# Side-chain swaps in a minibinder against a tetratricopeptide repeat protein

The target was a tetratricopeptide repeat protein from an Anaerolineales bacterium.

Target sequence: MSKWWPFRKSEQTPQNTYREEEQAFHKHETELRQYMAQQIEAGVSRQALLKKMEAQAIELEQVQNTADDKGRLRAYDLVYGELRDALMRNLQSGRVLEMNGRIAEAIDYYETAVADQMSTRFPYEHLRIIYRRQEQYADALRICETAVANPFLEDKDHQHFQSWVDKFKQHLQTS

Starting binder sequence: MDDEILKKIIKELYAKFKGSENPWELYQILSDILKEIADNEKDKKSFRRVKRILFKEFDKYLNK

The predicted pose of the binder on its target:
Amino acid sequence: MSKWWPFRKSEQTPQNTYREEEQAFHKHETELRQYMAQQIEAGVSRQALLKKMEAQAIELEQVQNTADDKGRLRAYDLVYGELRDALMRNLQSGRVLEMNGRIAEAIDYYETAVADQMSTRFPYEHLRIIYRRQEQYADALRICETAVANPFLEDKDHQHFQSWVDKFKQHLQTS
Amino acid sequence: MDDEILKKIIKELYAKFKGSENPWELYQILSDILKEIADNEKDKKSFRRVKRILFKEFDKYLNK
Repeated sequence: MSKWWPFRKSEQTPQNTYREEEQAFHKHETELRQYMAQQIEAGVSRQALLKKMEAQAIELEQVQNTADDKGRLRAYDLVYGELRDALMRNLQSGRVLEMNGRIAEAIDYYETAVADQMSTRFPYEHLRIIYRRQEQYADALRICETAVANPFLEDKDHQHFQSWVDKFKQHLQTS
Repeated sequence: MDDEILKKIIKELYAKFKGSENPWELYQILSDILKEIADNEKDKKSFRRVKRILFKEFDKYLNK
């Protein structure tokens, strides 16, 4: 009902600054969502968007002085959080399906996480294992090459998946 | 809050969820708690820093 206990929202206690911040928040939320849609249409991965938005928010935090700045940061918090949650829920869905033996469905979710360029080895590692077990070595190779090319993974992950690239290439060459 | 303390907290939380069939339960718990706190947090800058550290540490445990 109301966060403003005992000062209900119907009371006019705040300065115009709160109204300005609320208006800025809605404006920047709309603009940020349009920006995201444009970037996705242009082929920017959802992980790359997360990194861009994080960097923008960190910079804005250094100079937040106005109601507009505060509204912008609120918009980043909301939209960034929703995007992060969407990526994680997709990955969680894949894991739940895999744990229940529904491998074909799990693959679809993990492939989505790969297309998102997620910054964790988890979807790449699970797909590598799945495709190898299914003797789909071309797909296993593709996933490992994609992991090596993913700039958001750490060097140790690149090295790990490069070793599997070498193994799968050798296998495919000798069959 | 000190970055070292935050990293230790995540490590301890992960250890408590180590036997979980779905480690994403920890992520969902953290996300829900952070959303609840965010509605009431007055120091938005410090809170954003805490969130970034917590989720980066959680990502490290996804690789184990």

All structures and outcomes are computed rather than measured, with each swap's effect inferred from how the modelled interface scored.

1. The binder swap F47Y gave a predicted gain. Neither ring at this helix 3 position made steady contact with the target, so the effect was probably indirect. The pose shifted: binder N22, P23 and W24 gained packing against target R95, F122 and R89, respectively, while W24 left target L91 and F122 and binder Y27 lost a hydrogen bond to target R84. F47Y was carried forward.

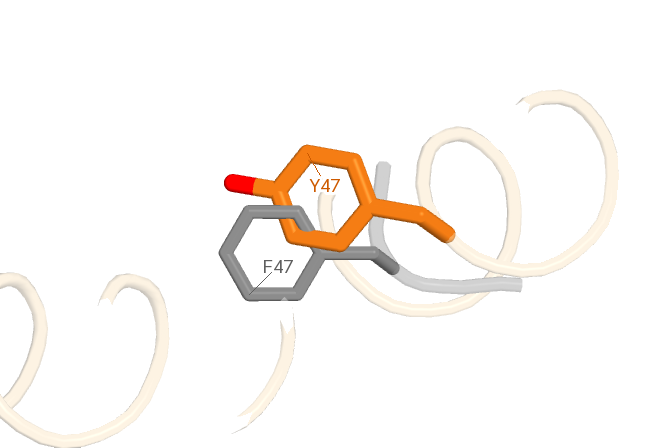
F47Y, with the old side chain gray and the new one orange; target residues, blue in the close-ups, are too distant to be drawn here. Each close-up shows one of several predicted models, with close polar atoms joined by dashes; the text goes by what most predictions agree on, which may be fewer bonds.

2. N63T scored far below the best design so far and was discarded. At the end of binder helix 3, N63 had hydrogen-bonded to target T120 and the backbones of S119 and R121, while its own backbone bonded to target K156. The variant had no reliable pose. The shorter, branched threonine may be unable to reproduce the bonds of the asparagine amide.

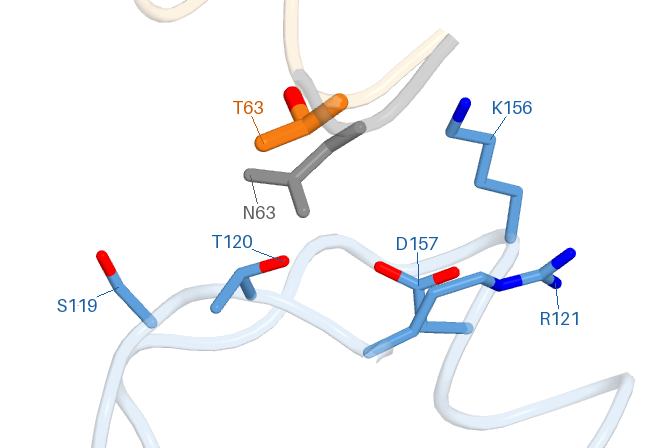
N63T, laid onto the earlier design's pose, near target S119, T120, R121 and K156.

3. I33Q/R48F/D59S produced a large predicted loss and was dropped. Binder R48 had formed salt bridges with target E61 and D77, whereas I33 and D59 had only grazed target W5 and R84. Losing those bridges, or making a hydrophobic position in helix 2 polar, could have contributed, but the variant could not be placed confidently and the swaps could not be separated.

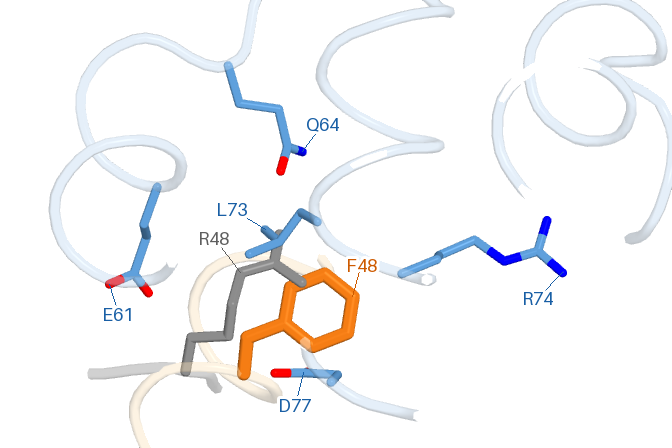
R48F beside target E61, L73 and D77.

4. R48L/R49K/F55Y was far inferior by the score and was not kept. Binder R48 had paired with target E61 and D77, F55 had rested against target R84, and R49 had no steady partner. With no dependable pose for the variant, contacts could not show which of these helix 3 swaps mattered.

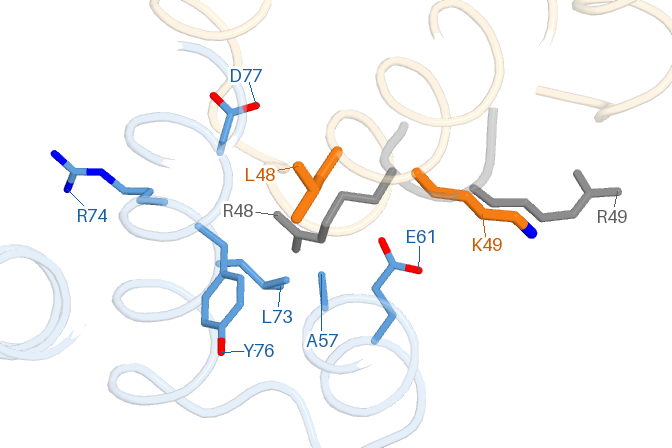
R48L and R49K near target E61, L73, Y76 and D77.

5. I5V/F55Y/L62I was predicted to bind better and became the best design so far. Binder Y55 kept the packing of F55 against target R84 and added target Y80, a pairing that suits an aromatic ring with a polar edge. Binder I62 lay against target T120 as leucine had, and V5 in helix 1 lost a marginal contact with target P6. Binder F58 also gained packing on target M88. No single swap could be credited.

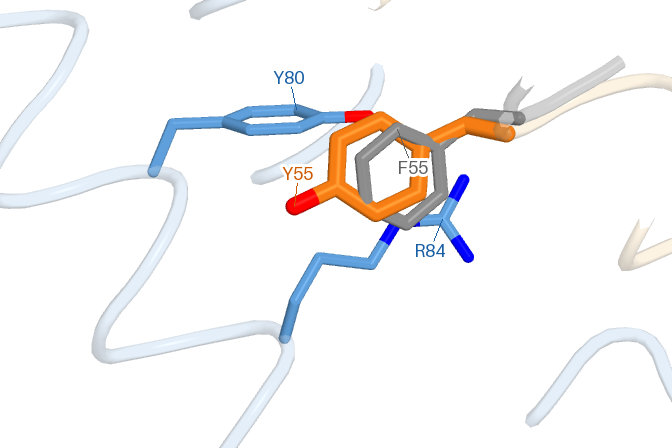
F55Y beside target Y80 and R84.

6. S31K/R48L was predicted to stabilize the complex, and both swaps were carried forward. In binder helix 2, S31 had no steady partner, but the longer, positive K31 formed a salt bridge with target D85. Binder L48 gave up the arginine's bridges to target E61 and D77 and packed against L60, E61 and Y76. In the shifted pose, binder K45 reached target V63 and R49 reached target E61. R48L had also been part of the loss in trial 4, so its effect may depend on the accompanying residues.

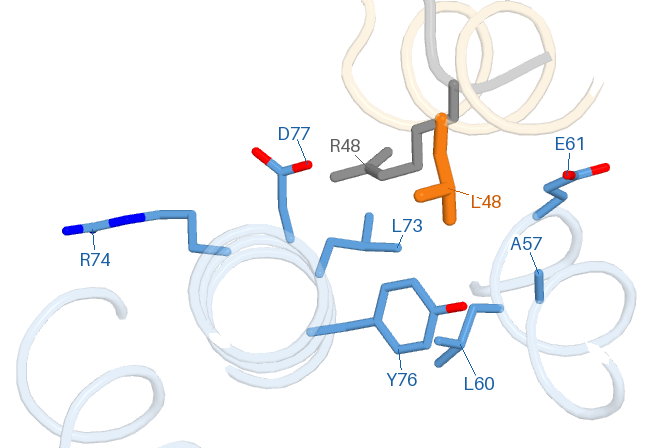
R48L among target L60, E61, L73, Y76 and D77.

7. N22G/L48Y/Y55F scored below the best design so far and was set aside. In the binder's loop, G22 kept little of the asparagine's contact with target R95. The bulkier Y48 lay against target L73 and D77 instead of L60, E61 and Y76, while F55 still packed on target Y80 and R84. The pose moved, and a new salt bridge from binder E25 to target R95 evidently did not compensate.

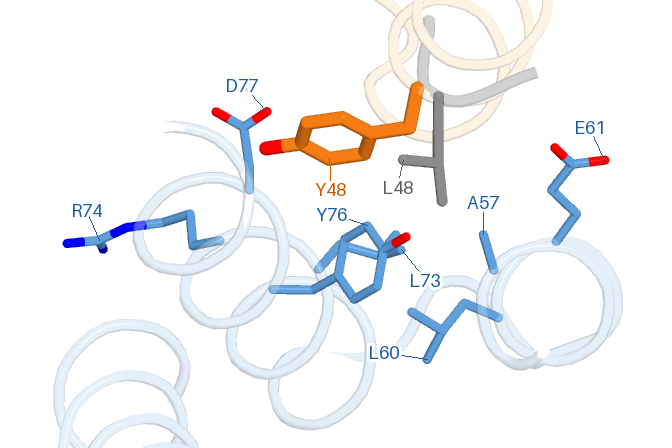
L48Y among target L60, E61, L73, Y76 and D77.

8. A predicted loss followed A38K, which was not retained. The alanine in binder helix 2 had no steady target contact, and the lysine only brushed target D77, forming no salt bridge. The pose shifted and binder L48 lost its packing on target E61, suggesting that the long side chain disturbed the fit without finding a partner.

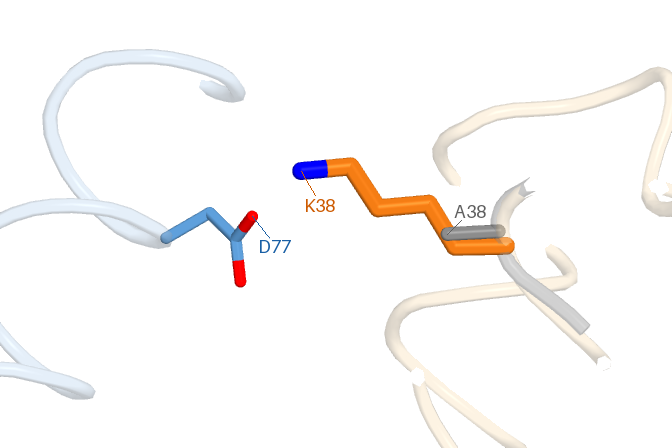
A38K near target D77.

9. N22W left the score about level, so the binder kept N22. Tryptophan preserved the packing against target R95 and extended it to target F122. Although an indole ring suits both arginine and aromatic neighbours, the added contact at this loop brought no clear benefit.

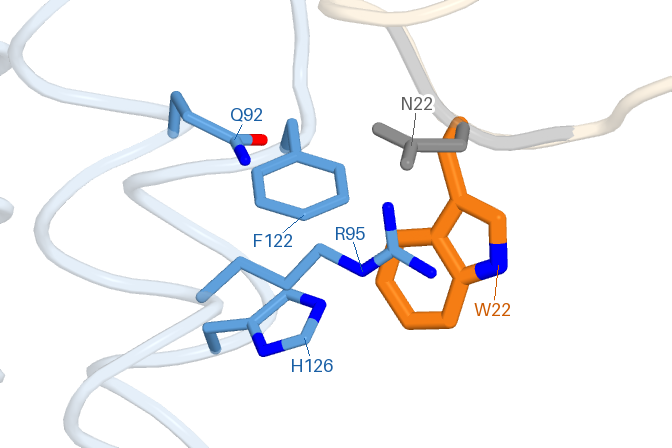
N22W beside target R95 and F122.

10. D3E/N22D was predicted to bind far worse and was rejected. Binder D22 turned the packing against target R95 into a salt bridge, but E3, at a helix 1 position with no steady contact before, sat near the like-charged target E61. The pose changed, and binder W24 and Y27 lost packing on target R89 and R84. Either swap may have driven the rearrangement, which appeared to cost more than the new bridge supplied.

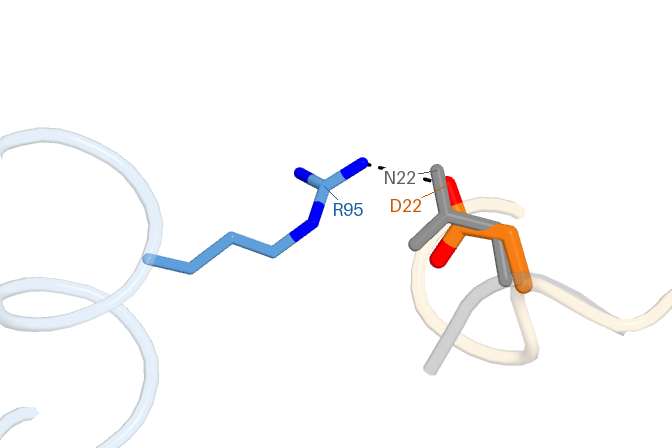
N22D near target R95, with the old binder laid onto the new pose.

11. K44F/K45L brought neither a predicted gain nor a loss and was not adopted. In binder helix 3, F44 gave up the lysine's salt bridge to target D77, kept target L73 and added R74. Binder L45 still packed on target E61 but exchanged V63, including a hydrogen bond to its backbone, for Q64. The pose shifted, and new nonpolar packing may have offset the lost polar bonds.

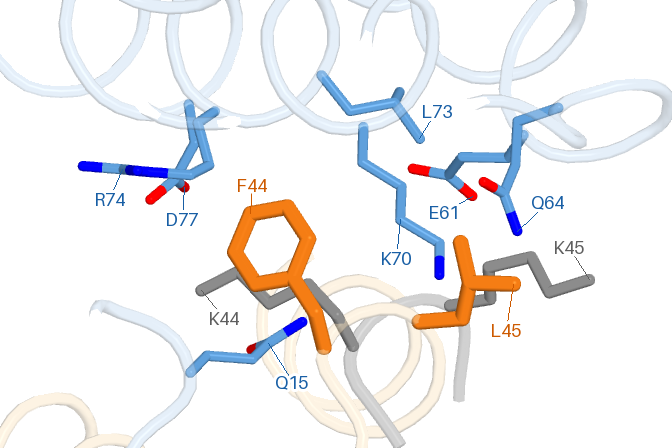
K44F and K45L near target E61, Q64, L73, R74 and D77.

12. K44F alone also scored about the same, and K44 stayed. The ring packed against target L73, R74 and D77, while binder L48 moved from target L60, E61 and Y76 to L73 and D77. The salt bridge from binder K44 to target D77 therefore seemed replaceable by packing, and L48 seemed to have more than one acceptable position.

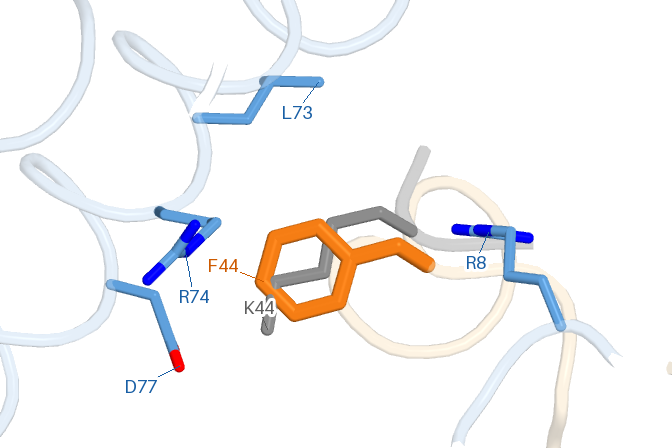
K44F against target L73, R74 and D77.

13. V5I/K45L was inferior by the score and was dropped. Binder position 5 made no steady contact with either side chain. Binder L45 lost the lysine's contacts with target E61 and V63 and only grazed Q64 and L73, and L48 again moved toward target L73 and D77. Because K45L was tolerated in trial 11, either F44 had compensated for it there or V5I carried an indirect cost here.

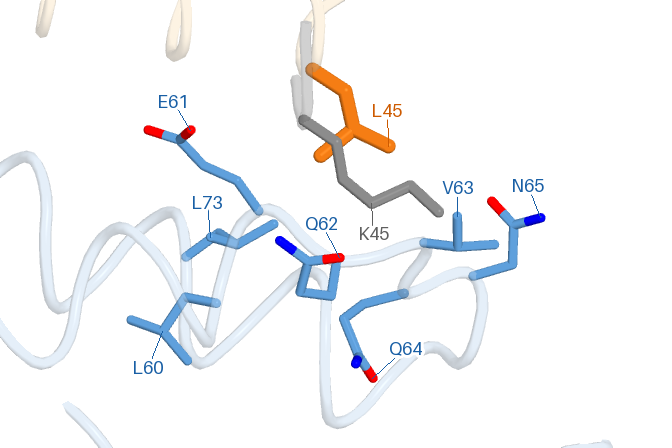
K45L near target E61, V63, Q64 and L73.

14. Y27D/K45S/N63D was predicted to destabilize the complex greatly, and none of the swaps was kept. In binder helix 2, Y27 had packed on target R84, D85 and M88 and hydrogen-bonded to D85; the small aspartate offered only a salt bridge to R84. In the altered pose, binder S45 bonded to target E21 instead of V63. Binder D63 traded bonds with target S119 and K156 for T120 and R121, but lay near the negative target D157. Lost aromatic packing and charge repulsion were both plausible causes.

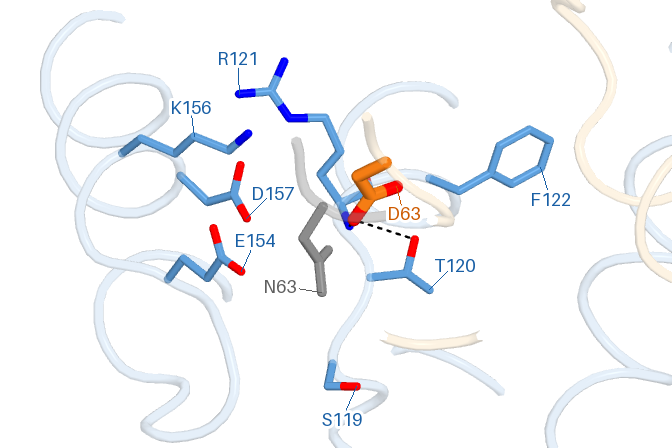
N63D among target S119, T120, R121, K156 and D157.

15. K51H caused a large predicted loss and was discarded. The lysine in binder helix 3 had formed a salt bridge with target D77. Histidine, shorter and mostly uncharged, packed against target R84 instead. Binder Y47 gained contact with target D77, while R49 lost target E61. This single swap suggested that the bridge from K51 was harder to replace than the one from K44.

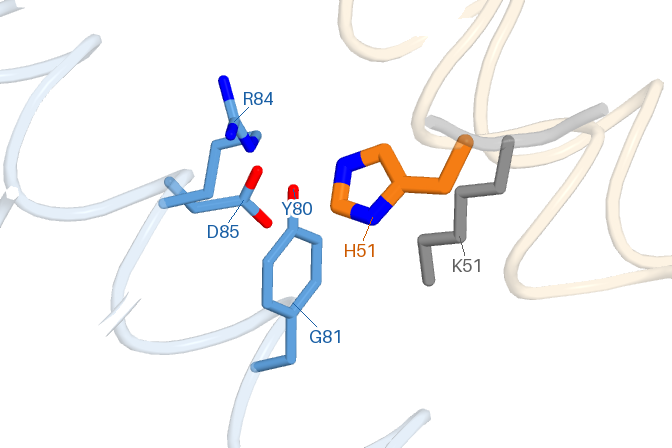
K51H near target Y80, R84 and D85, with the old binder laid onto the new pose.

16. R52Q/N63T was predicted to bind worse and was not carried forward. Binder R52 in helix 3 had packed on target I58 and paired with E61, whereas the neutral glutamine only skimmed target E54, A57 and Y76. Binder T63 kept its backbone bond to target K156 and packed on E154, but lost the bond to S119. That agreed with the loss in trial 2, although the missing salt bridge may also have counted.

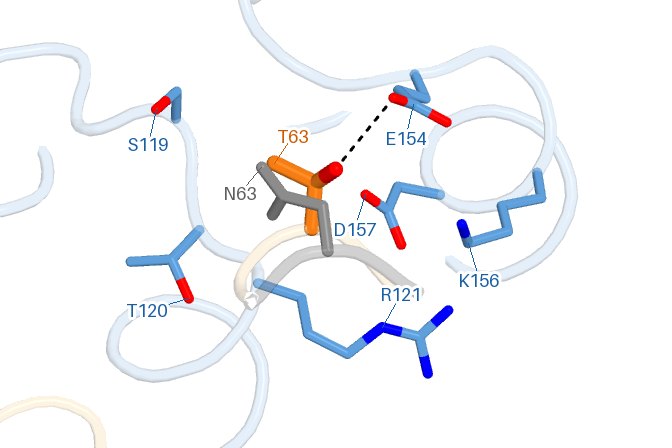
N63T near target S119, T120, E154 and K156.

17. With F58Y the score was essentially unchanged, and F58 was retained. The phenylalanine in binder helix 3 had packed on target M88, while tyrosine made only glancing contact with M88 and R84. The pose shifted and binder W24 lost target R89. The added hydroxyl appeared to be tolerated but found no hydrogen-bond partner on the target.

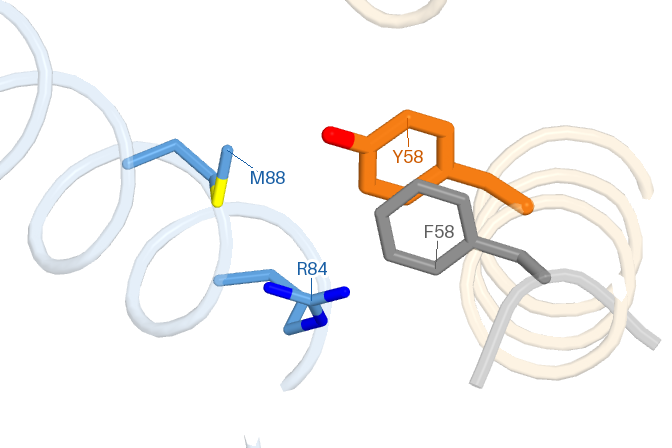
F58Y beside target R84 and M88.

18. K31R made no clear difference to predicted binding, so K31 remained. Arginine kept the salt bridge to target D85, and binder K51 gained packing on target Y80. Either long, positive side chain seemed able to serve this acidic residue.

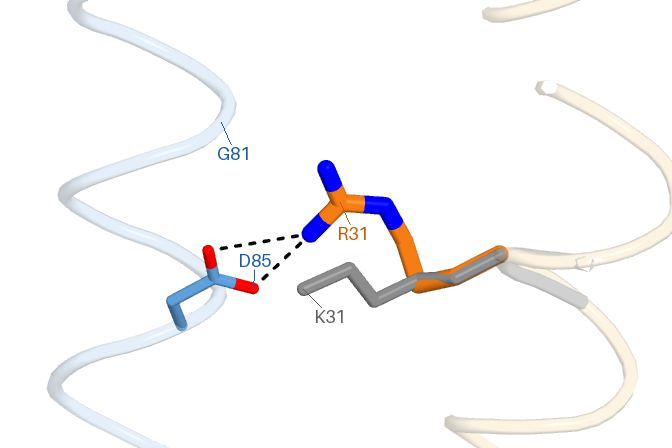
K31R near target G81 and D85.

19. K45S/K51Y/N63Q scored far below the best design so far and was rejected. Binder S45 lost target E61 and V63 and only brushed Q64, while Y51 replaced the salt bridge to target D77 with a faint contact. Binder Q63 kept the backbone bond to target K156 and packed on E154, but no longer bonded to S119. The result was consistent with earlier losses at positions 51 and 63, though it did not apportion the cost.

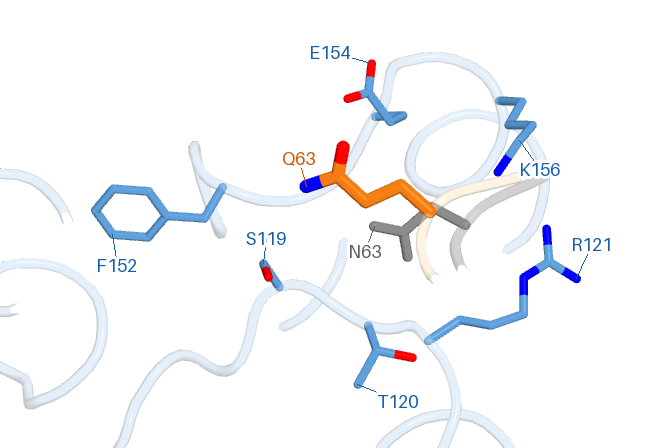
N63Q near target S119, T120, E154 and K156.

The best design overall came from trial 6 and carried I5V/S31K/F47Y/R48L/F55Y/L62I. It scored far above the starting binder, and its interface was predicted with confidence.

Final binder sequence: MDDEVLKKIIKELYAKFKGSENPWELYQILKDILKEIADNEKDKKSYLRVKRILYKEFDKYINK

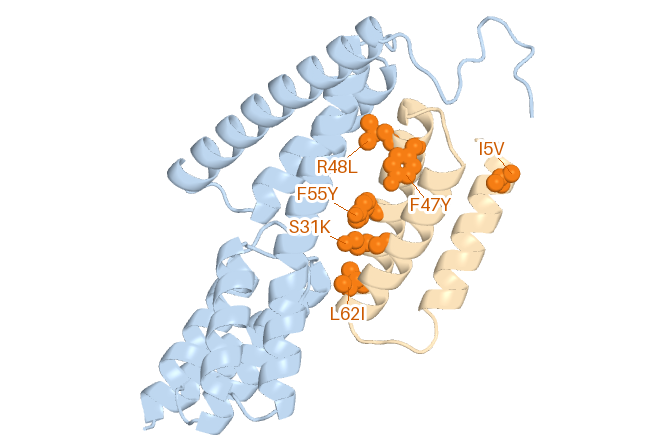
The final complex, with the target pale blue, the binder pale orange and the side chains that differ from the start as orange spheres.

The predictions favor a binder that combines aromatic packing with well-placed positive charges. Binder W24, Y27, Y55 and F58 covered the target's helical surface around Y80, R84, M88, R89 and Q92. Long basic side chains at binder 31, 51 and 52 met target D85, D77 and E61, respectively. Lysine and arginine served equally at 31, and the evidence for needing lysine was strongest at 51. Asparagine was preferred at binder 63, where it bonded to the target backbone at S119; every variant that replaced it scored lower.

Binder L48 against target L60, E61 and Y76, and K45 against target V63, were favored only on the evidence of combined swaps. Tyrosine was preferred to phenylalanine at binder 47 despite making no steady contact. Binder positions 22, 44 and 58 accepted aromatic replacements without benefit.

The predictions argue against histidine at binder 51, lysine at 38 and threonine at 63. Less directly, they disfavor shrinking Y27 and adding acidic side chains near target E61 or D157. A new salt bridge alone was no assurance of a predicted gain, particularly when the pose moved and existing packing was lost.